The site on this target, a DUF952 domain-containing protein, posed a problem of mixed chemistry. Glutamates, arginines and a lysine lay among aromatic rings and aliphatic side chains, spread over helices, strands and loops. A binder had to cover the nonpolar surface while compensating the charged groups for the water they lost.

Target sequence: MALIFHLTYKDAWEAAKPTGEYAAPSLVEEGFIHCSKDIPQLLKVSARLYPGDANLLVLDVDLDKLNSPIKEEPSRSGEIYPHIYGMLNADAVVRERVLKVDADGQHFLEV

The starting antibody Fv: VH: QVQLQESGPGLVAPSQSLSITCTVSGFDFTKYDFNWVRQPPGKGLEWLGMIEVDGDTDYNSALKSRLSISKDNSKSQVFLKMNSLHTDDTARYYCARQTETYLLYWGQGTTVTVSS VL: DIVLTQSPASLSASVGETVTITCRASGNIYNVLAWYQQKQGKSPQLLVYYADRLKDGVPSRFSGSGSGTQYSLKINSLQPDDFGSYYCQHDDGSSITFGGGTKLEIK

Here is the predicted structure of the unmutated complex.
């Protein structure tokens, strides 16, 4: 099972889930949904853009169930990130995890 | 709705300093990198520099000694300062919000004329 | 230190014609290339990102292509609204570079 990971707000995902599909704001604004290839890459994004934010959810996206195409594209740093070019169908999300904040304000996921 | 608006002095004498403010609204200012780009009359676009989410800056190497970019997250503002102005610094100055490797939103720009 | 060489510098064409603008990079830029349109007196507007991804709302008669060091913007069946200046752009992680521009004028 090949997975990619999406960082979202809890309330945004809960609102989208009953509709069967999810559109991150970036899909409308930028043309794709931002994802990460693995948890270390996701944690770089969360630390840079959402420091200390306790309202975040990590979605495990199964590539075999995803209806929209992905493209692997470089960020400004040169690191390659997977991008979903279209809606994320909710049944492709096989796991939802709360992104926790430790005493030092750092994000982590429980094993 | 996303908006970026530049505000600058209009006319500046040579050897003086230029200060331009970019005021933004319609999105979370703290989540994006910002760029300054200028365009002399009748000429092309020239990148001046940028400021990242964490406050790190990069500058056009040819202009680096004269440039300073800063921001104020609480006011949603980005600042450009350029010292030791020359008449060749006459241009329209833009701020732009970066997305990945490209500039998705641009301000309307402000014209600065360097003349005695 | 990537340099973008854009050609031609200016181009005259009639409505309904097809034109191609090129952008040559001094080294491999791995499709990290954007194209902008700037109409007279206006700010630049993004057309294409990642060399061949068309921004939403841009007419399909615009297309980007290329790889390595050679990139192109093609405009099929020119419309009156397409006249203006076009710029290519790269970001190497520490600086942004623009091409010199192409002014597209009505013949």

Binder residues carry H: for the heavy chain or L: for the light chain, each numbered sequentially, and target residues have no prefix. All structures and binding effects were computed rather than measured, and may be mistaken.

## Design 1: H:T101V and L:S95Y

Combining H:T101V and L:S95Y left predicted binding about the same, and the starting design was retained. H:T101, in CDR-H3, had only grazed P74, S75 and R76. Valine, similar in shape but nonpolar, packed against S75 and R76, as H:Q98 now did against R76. However, the salt bridge from H:D58 to R76 disappeared, and L:Y95 found no lasting contact where the serine had brushed R76. The extra packing may have merely offset the lost charge pair.

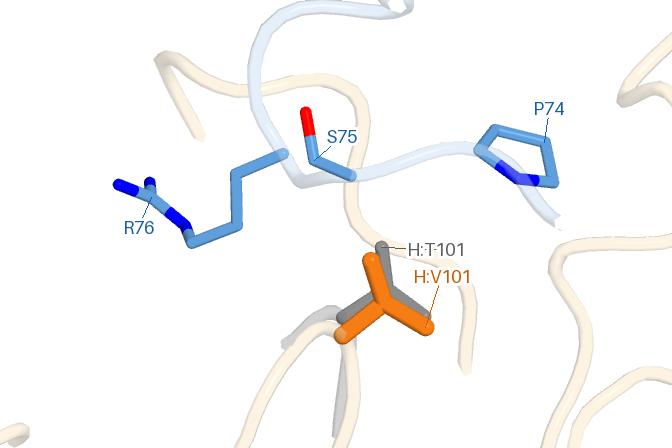
H:T101V beside P74, S75 and R76, with the old side chain gray, the new one orange and target residues blue. In every panel, a dashed line is a polar contact in that particular model; the discussion ignores those that don't recur across predictions.

## Design 2: L:Y50P and L:D56Y

The CDR-L2 mutations L:Y50P and L:D56Y were predicted to destabilize the complex severely and were discarded. L:Y50 had rested against F32, E73, P74 and H83 and hydrogen-bonded to the P74 backbone, whereas L:D56 had no persistent contact. The variant could not be placed reliably on the target. Proline, lacking both ring breadth and hydroxyl, was the likelier cause, although the pair did not separate the effects.

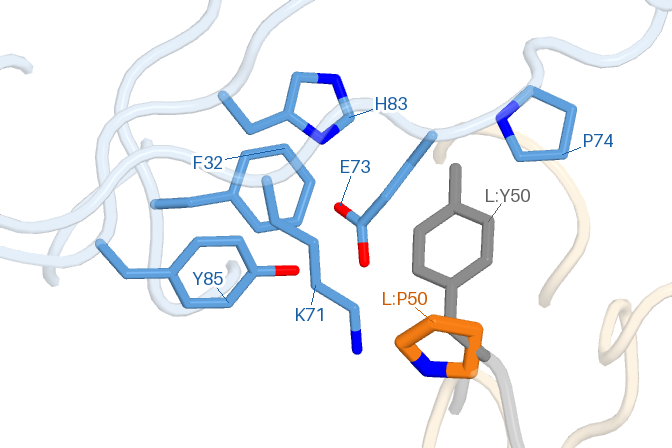
L:Y50P with F32, K71, E73, P74, H83 and Y85.

## Design 3: L:Y49S and L:G93Y

A large predicted loss followed L:Y49S with L:G93Y, and neither was kept. The framework residue L:Y49 had packed against F32 and Y85 and hydrogen-bonded to the E30 backbone. L:G93, in CDR-L3, had bonded to R76 through its own backbone. No trustworthy binding geometry emerged. Serine may have been too short to replace the tyrosine, or the new ring may have crowded the loop around R76.

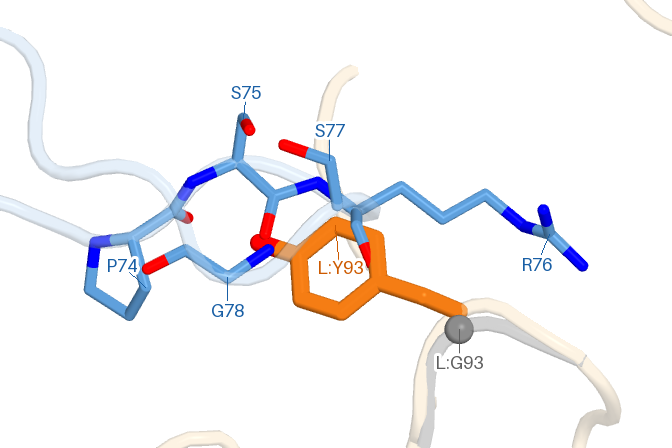
L:G93Y laid onto the earlier design's pose, with target residues P74 to G78.

## Design 4: H:T99S

H:T99S alone gave a far better predicted binder, which became the best design so far. This CDR-H3 threonine had packed against E30. Serine preserved the contact and added a hydrogen bond to E30, while H:Y105 stopped packing against E29. Removing a methyl group may have let the loop settle more comfortably against the glutamate, or the new bond may have helped; this comparison could not distinguish them.

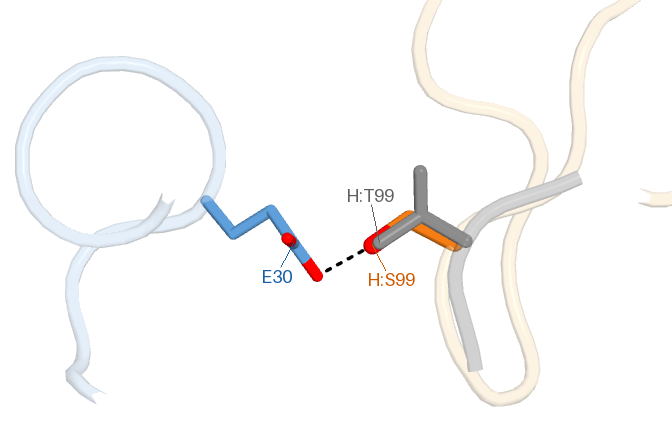
H:T99S next to E30.

## Design 5: H:K31R and L:R53S

Together, H:K31R and L:R53S were predicted to stabilize the complex, and both were carried forward. In CDR-H1, the lysine had packed against L49 and Y50 and hydrogen-bonded to the L49 backbone. Arginine kept that bond and the Y50 contact, and its broad guanidinium group also reached Y9, for packing and hydrogen bonding, and D53, for a salt bridge.

In CDR-L2, L:R53 had paired with E73 and packed against K71 and Y85, but it held a positive charge close to that of K71. Serine exchanged all this for a hydrogen bond to K71, and L:D52 gained a salt bridge to the same lysine. Either the wider reach of H:R31 or relief of repulsion could have accounted for the gain.

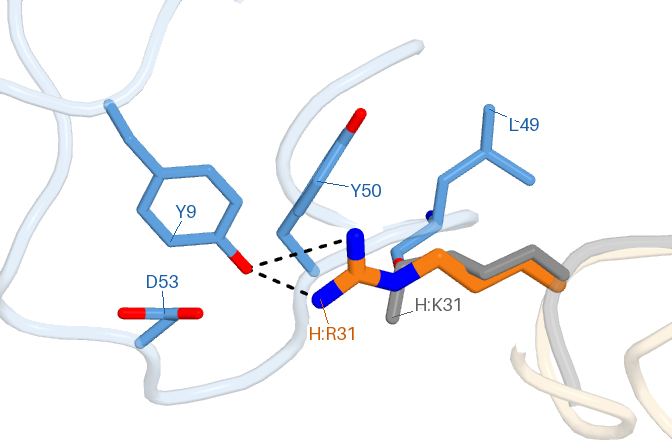
H:K31R with Y9, L49, Y50 and D53.

## Design 6: H:E52D

Shortening a CDR-H2 acid through H:E52D made no appreciable difference to predicted binding, so glutamate stayed. It had formed a salt bridge with R76, whereas aspartate paired with R48, as did H:D54. Meanwhile H:R31 lost its Y9 packing and D53 salt bridge. With an arginine available to either acid, the charge pairs apparently rearranged without net benefit.

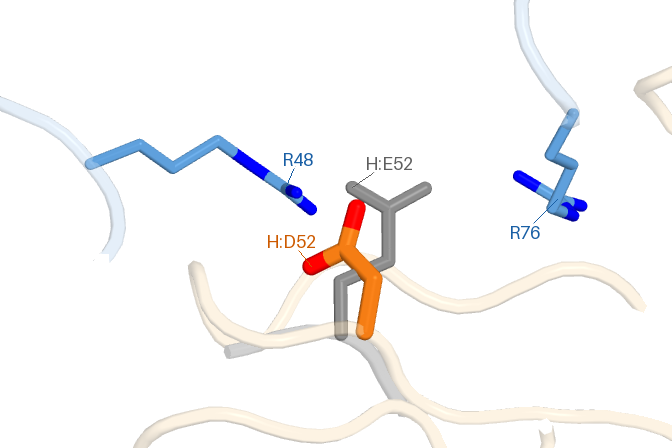
H:E52D with R48 and R76.

## Design 7: H:S99A

With H:S99A, the antibody was about as likely to bind, by the model, and serine was retained. Alanine still packed against E30 but could not form the side-chain hydrogen bond. That bond therefore seemed dispensable. Since alanine matched serine and serine had outperformed threonine, the earlier gain probably came from a smaller, unbranched side chain.

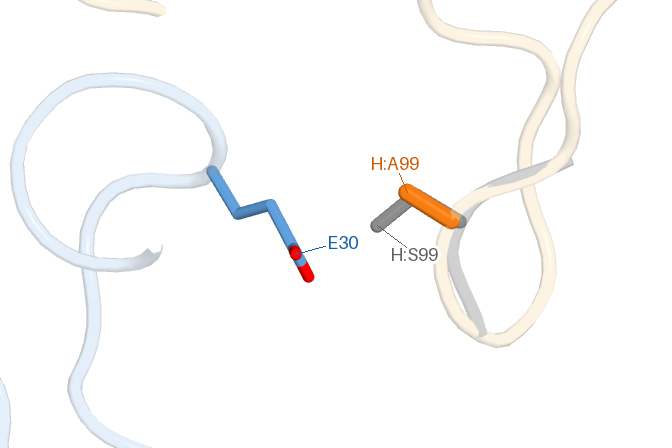
H:S99A next to E30.

## Design 8: H:D33H, L:Y50R and L:D92N

The combination of H:D33H, L:Y50R and L:D92N produced a much poorer predicted binder and was dropped. H:D33, in CDR-H1, had formed a salt bridge with R48, L:Y50 had covered the patch around F32 and P74, and L:D92 had only skimmed R76. The variant's placement was too uncertain to assign new contacts. Removing acids and adding arginine near a basic surface plausibly hurt, as could losing the tyrosine ring.

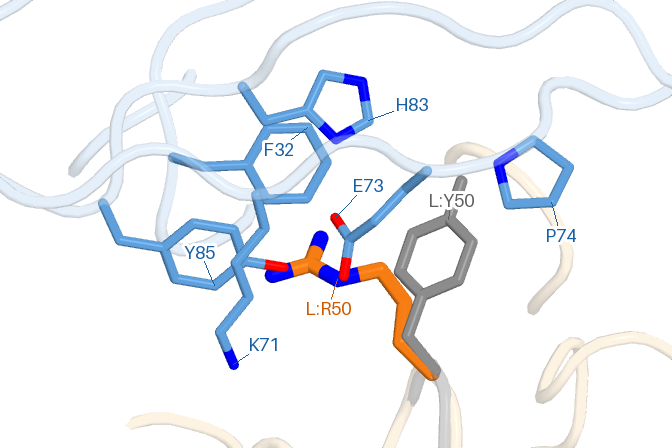
L:Y50R laid onto the earlier design's pose, with F32, K71, E73, P74, H83 and Y85.

## Design 9: H:E100V

H:E100V brought neither a predicted gain nor a loss and was not adopted. The CDR-H3 glutamate had packed against F32 and H34 and hydrogen-bonded to H34; valine retained only the F32 packing. Burying a carboxylate costs hydration, so the bond to H34 may have done little more than repay that cost.

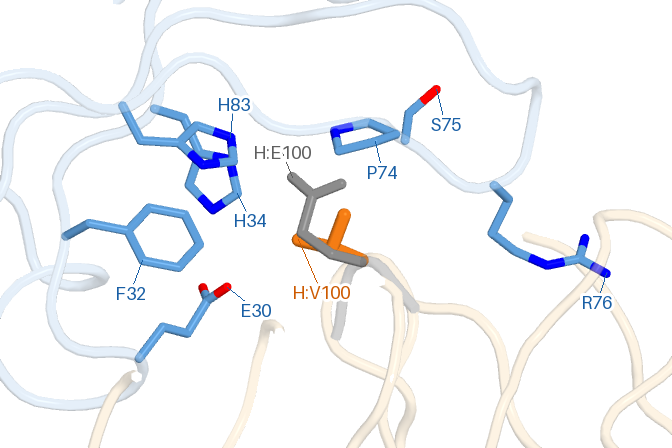
H:E100V with E30, F32, H34, P74, S75, R76 and H83.

## Design 10: L:Y50K

On its own, L:Y50K made the antibody far less likely to bind, by the model, and it was rejected. The tyrosine had contacted F32, E73, P74 and H83, but with lysine no dependable arrangement of the complex was found. A flexible cation evidently could not replace a flat ring with a hydroxyl, even near acidic E73. This single mutation suggested that losing L:Y50 could have sufficed to explain designs 2 and 8.

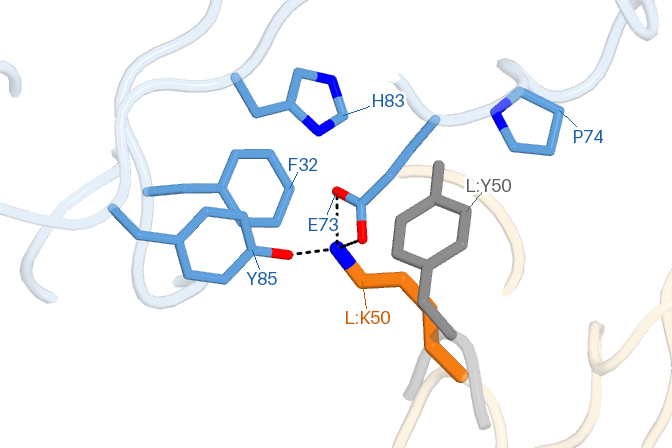
L:Y50K with F32, E73, P74, H83 and Y85.

## Design 11: H:Y32H, H:Y102W and L:D56P

H:Y32H, H:Y102W and L:D56P yielded a predicted gain and were all incorporated into the best design so far. At H:102, tyrosine had lightly touched E30 and F32, whereas the larger tryptophan packed against F32. L:D56 had grazed V28, and proline lay against E29, E30 and G31, replacing a negative charge beside that acidic stretch. H:H32 gave up the tyrosine's faint contact with E29.

Elsewhere, H:R31 regained packing on L49, while H:E100 lost it on F32, L:V32 lost it on P74, and the bridge from L:D52 to K71 broke. The tryptophan and proline offered plausible explanations for the improvement, but neither was tested alone.

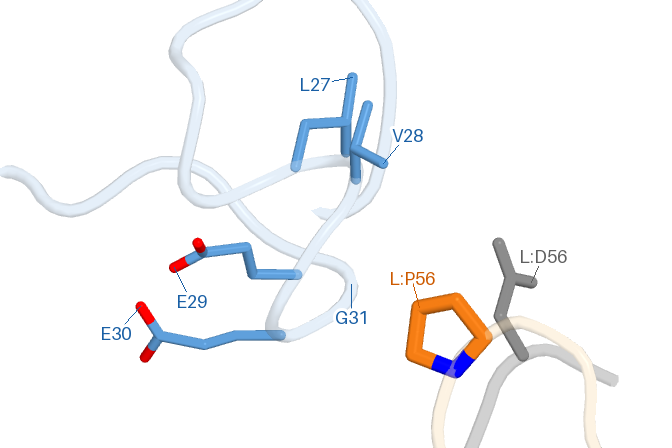
L:D56P with L27, V28, E29, E30 and G31.

## Design 12: H:V53E, H:Q98E and H:E100S

Introducing H:V53E, H:Q98E and H:E100S was predicted to destabilize the complex greatly, and the set was abandoned. Yet H:E53 kept the valine's packing on R48 and added a salt bridge, H:E98 turned a glancing contact with R76 into another, and L:D52 paired with K71 again. H:S100 lost the hydrogen bond and packing with H34, though design 9 had tolerated that loss.

The contacts did not readily explain the result. R48 and R76 already had acidic partners, so further carboxylates may have added more repulsion and dehydration cost than attraction.

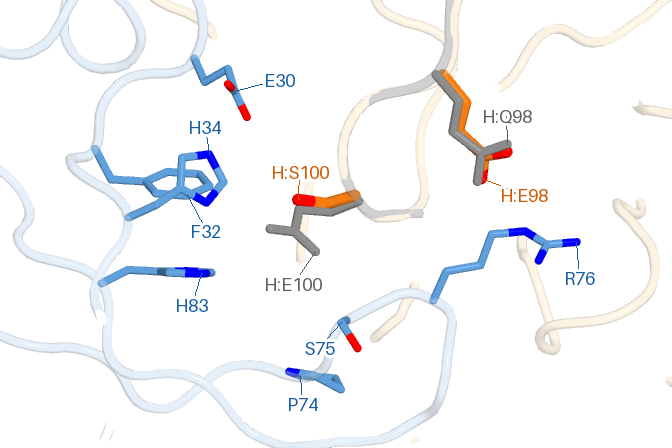
H:E100S and H:Q98E with E30, F32, H34, P74, S75, R76 and H83.

## Design 13: H:R31Q and L:Y49P

Pairing H:R31Q with L:Y49P caused a large predicted loss, so both were set aside. Neutral glutamine kept the Y9 hydrogen bond and Y50 packing but lost the D53 salt bridge, the L49 contacts and the packing on Y9. Proline scarcely reached E30, where tyrosine had bonded to the backbone and packed against E30, F32 and Y85. New contacts from H:L104 to E30, L:V32 to P74 and L:D52 to K71 did not compensate. Either mutation could have been responsible.

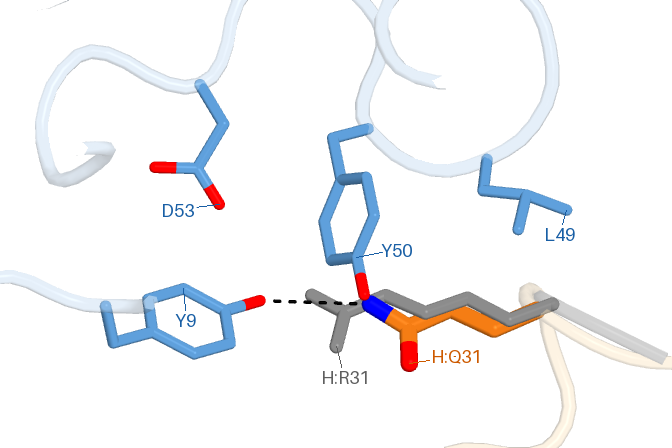
H:R31Q with Y9, L49, Y50 and D53.

## Design 14: L:Y50H and L:D91W

The design carrying L:Y50H and L:D91W was a poorer predicted binder and was not pursued. Histidine packed against and hydrogen-bonded to E73 but relinquished F32, P74 and H83. In CDR-L3, tryptophan still packed against R76, trading the aspartate's salt bridge for a hydrogen bond to the target backbone.

R76 lost its contacts with H:M50, H:D58 and L:G93 while gaining H:D33 as a partner, and H:E100 reached S75 and the R76 backbone. The smaller ring at L:50, the disturbance around R76, or both probably weakened the modelled interface.

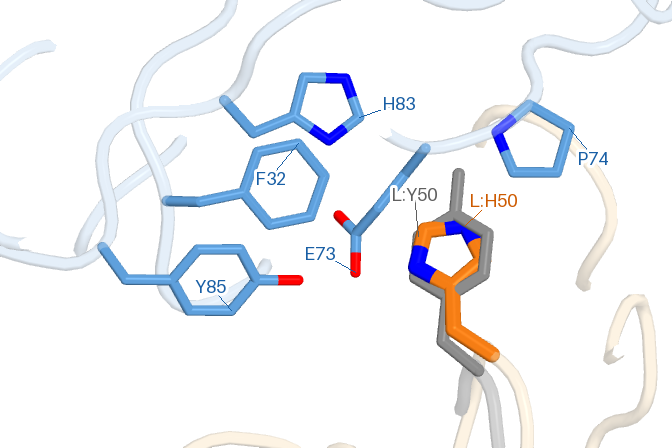
L:Y50H with F32, E73, P74, H83 and Y85.

## Design 15: H:R97Y, L:D52E and L:S94Y

With H:R97Y, L:D52E and L:S94Y, binding became less likely, by the model, and none was kept. H:R97, in CDR-H3, had formed a salt bridge with E29, but tyrosine made no stable contact, and H:Y105 also lost its E29 packing. L:E52 lost a marginal contact with K71, L:Y94 brushed R76 as serine had, and H:V53 gained packing on L49. Leaving E29 without its positive partner was the most plausible cause.

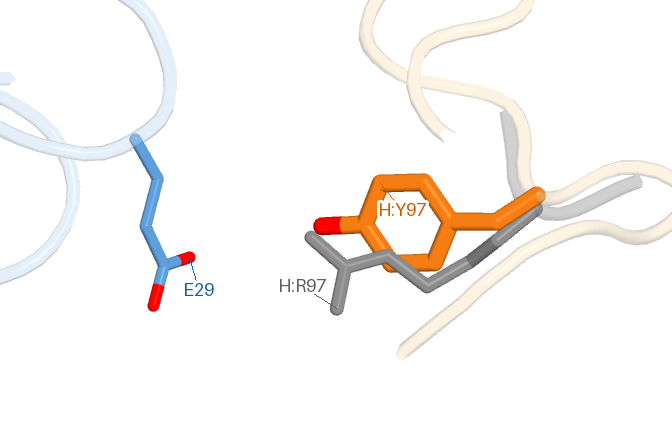
H:R97Y next to E29.

## Design 16: H:Y105W

Predicted binding was essentially unchanged by H:Y105W, and tyrosine remained. Both side chains packed against E29 and hydrogen-bonded to it from the end of CDR-H3. Each offers an aromatic face and a hydrogen-bond donor, so the larger ring apparently added nothing needed.

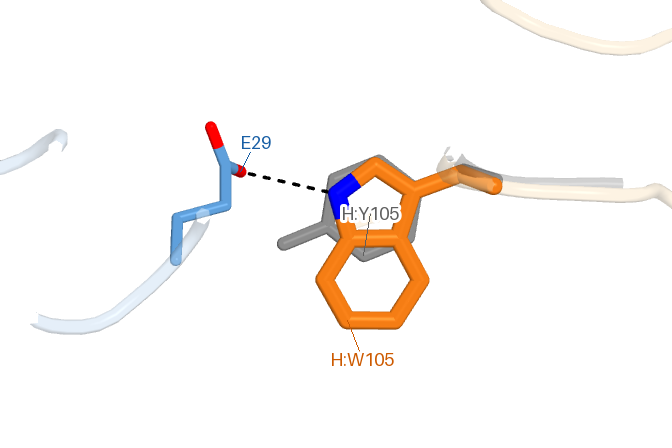
H:Y105W next to E29.

## What the predictions favored

The best design overall was design 11, a far better predicted binder than the start, with a confidently modelled interface. It carried H:K31R, H:Y32H, H:T99S, H:Y102W, L:R53S and L:D56P.

Final sequence: VH: QVQLQESGPGLVAPSQSLSITCTVSGFDFTRHDFNWVRQPPGKGLEWLGMIEVDGDTDYNSALKSRLSISKDNSKSQVFLKMNSLHTDDTARYYCARQSETWLLYWGQGTTVTVSS VL: DIVLTQSPASLSASVGETVTITCRASGNIYNVLAWYQQKQGKSPQLLVYYADSLKPGVPSRFSGSGSGTQYSLKINSLQPDDFGSYYCQHDDGSSITFGGGTKLEIK

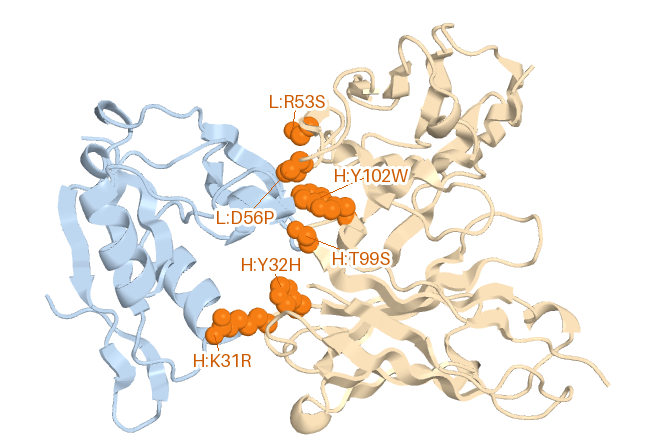
The final complex, with the target pale blue, the binder pale orange and side chains that differ from the start as orange spheres.

The predictions favored aromatic cover around F32, most clearly tyrosine at L:50, alongside L:Y49 and H:W102. Beside E30 they preferred a small, unbranched residue at H:99. Arginine at H:31 facing Y9 and D53, serine at L:53 beside K71 and proline at L:56 belonged to improved combinations, though their individual contributions remained unresolved.

Charge was best matched to existing partners: H:R97 with E29, H:D33 with R48, and H:E52, H:D58 and L:D91 with R76. There was latitude for aspartate at H:52, valine at H:100 and tryptophan at H:105. The predictions argued against replacing L:Y50 or restoring threonine at H:99 and, less directly, against removing L:Y49 or H:R97, adding bulk at L:91 or L:93, or crowding more acids around arginines that were already paired.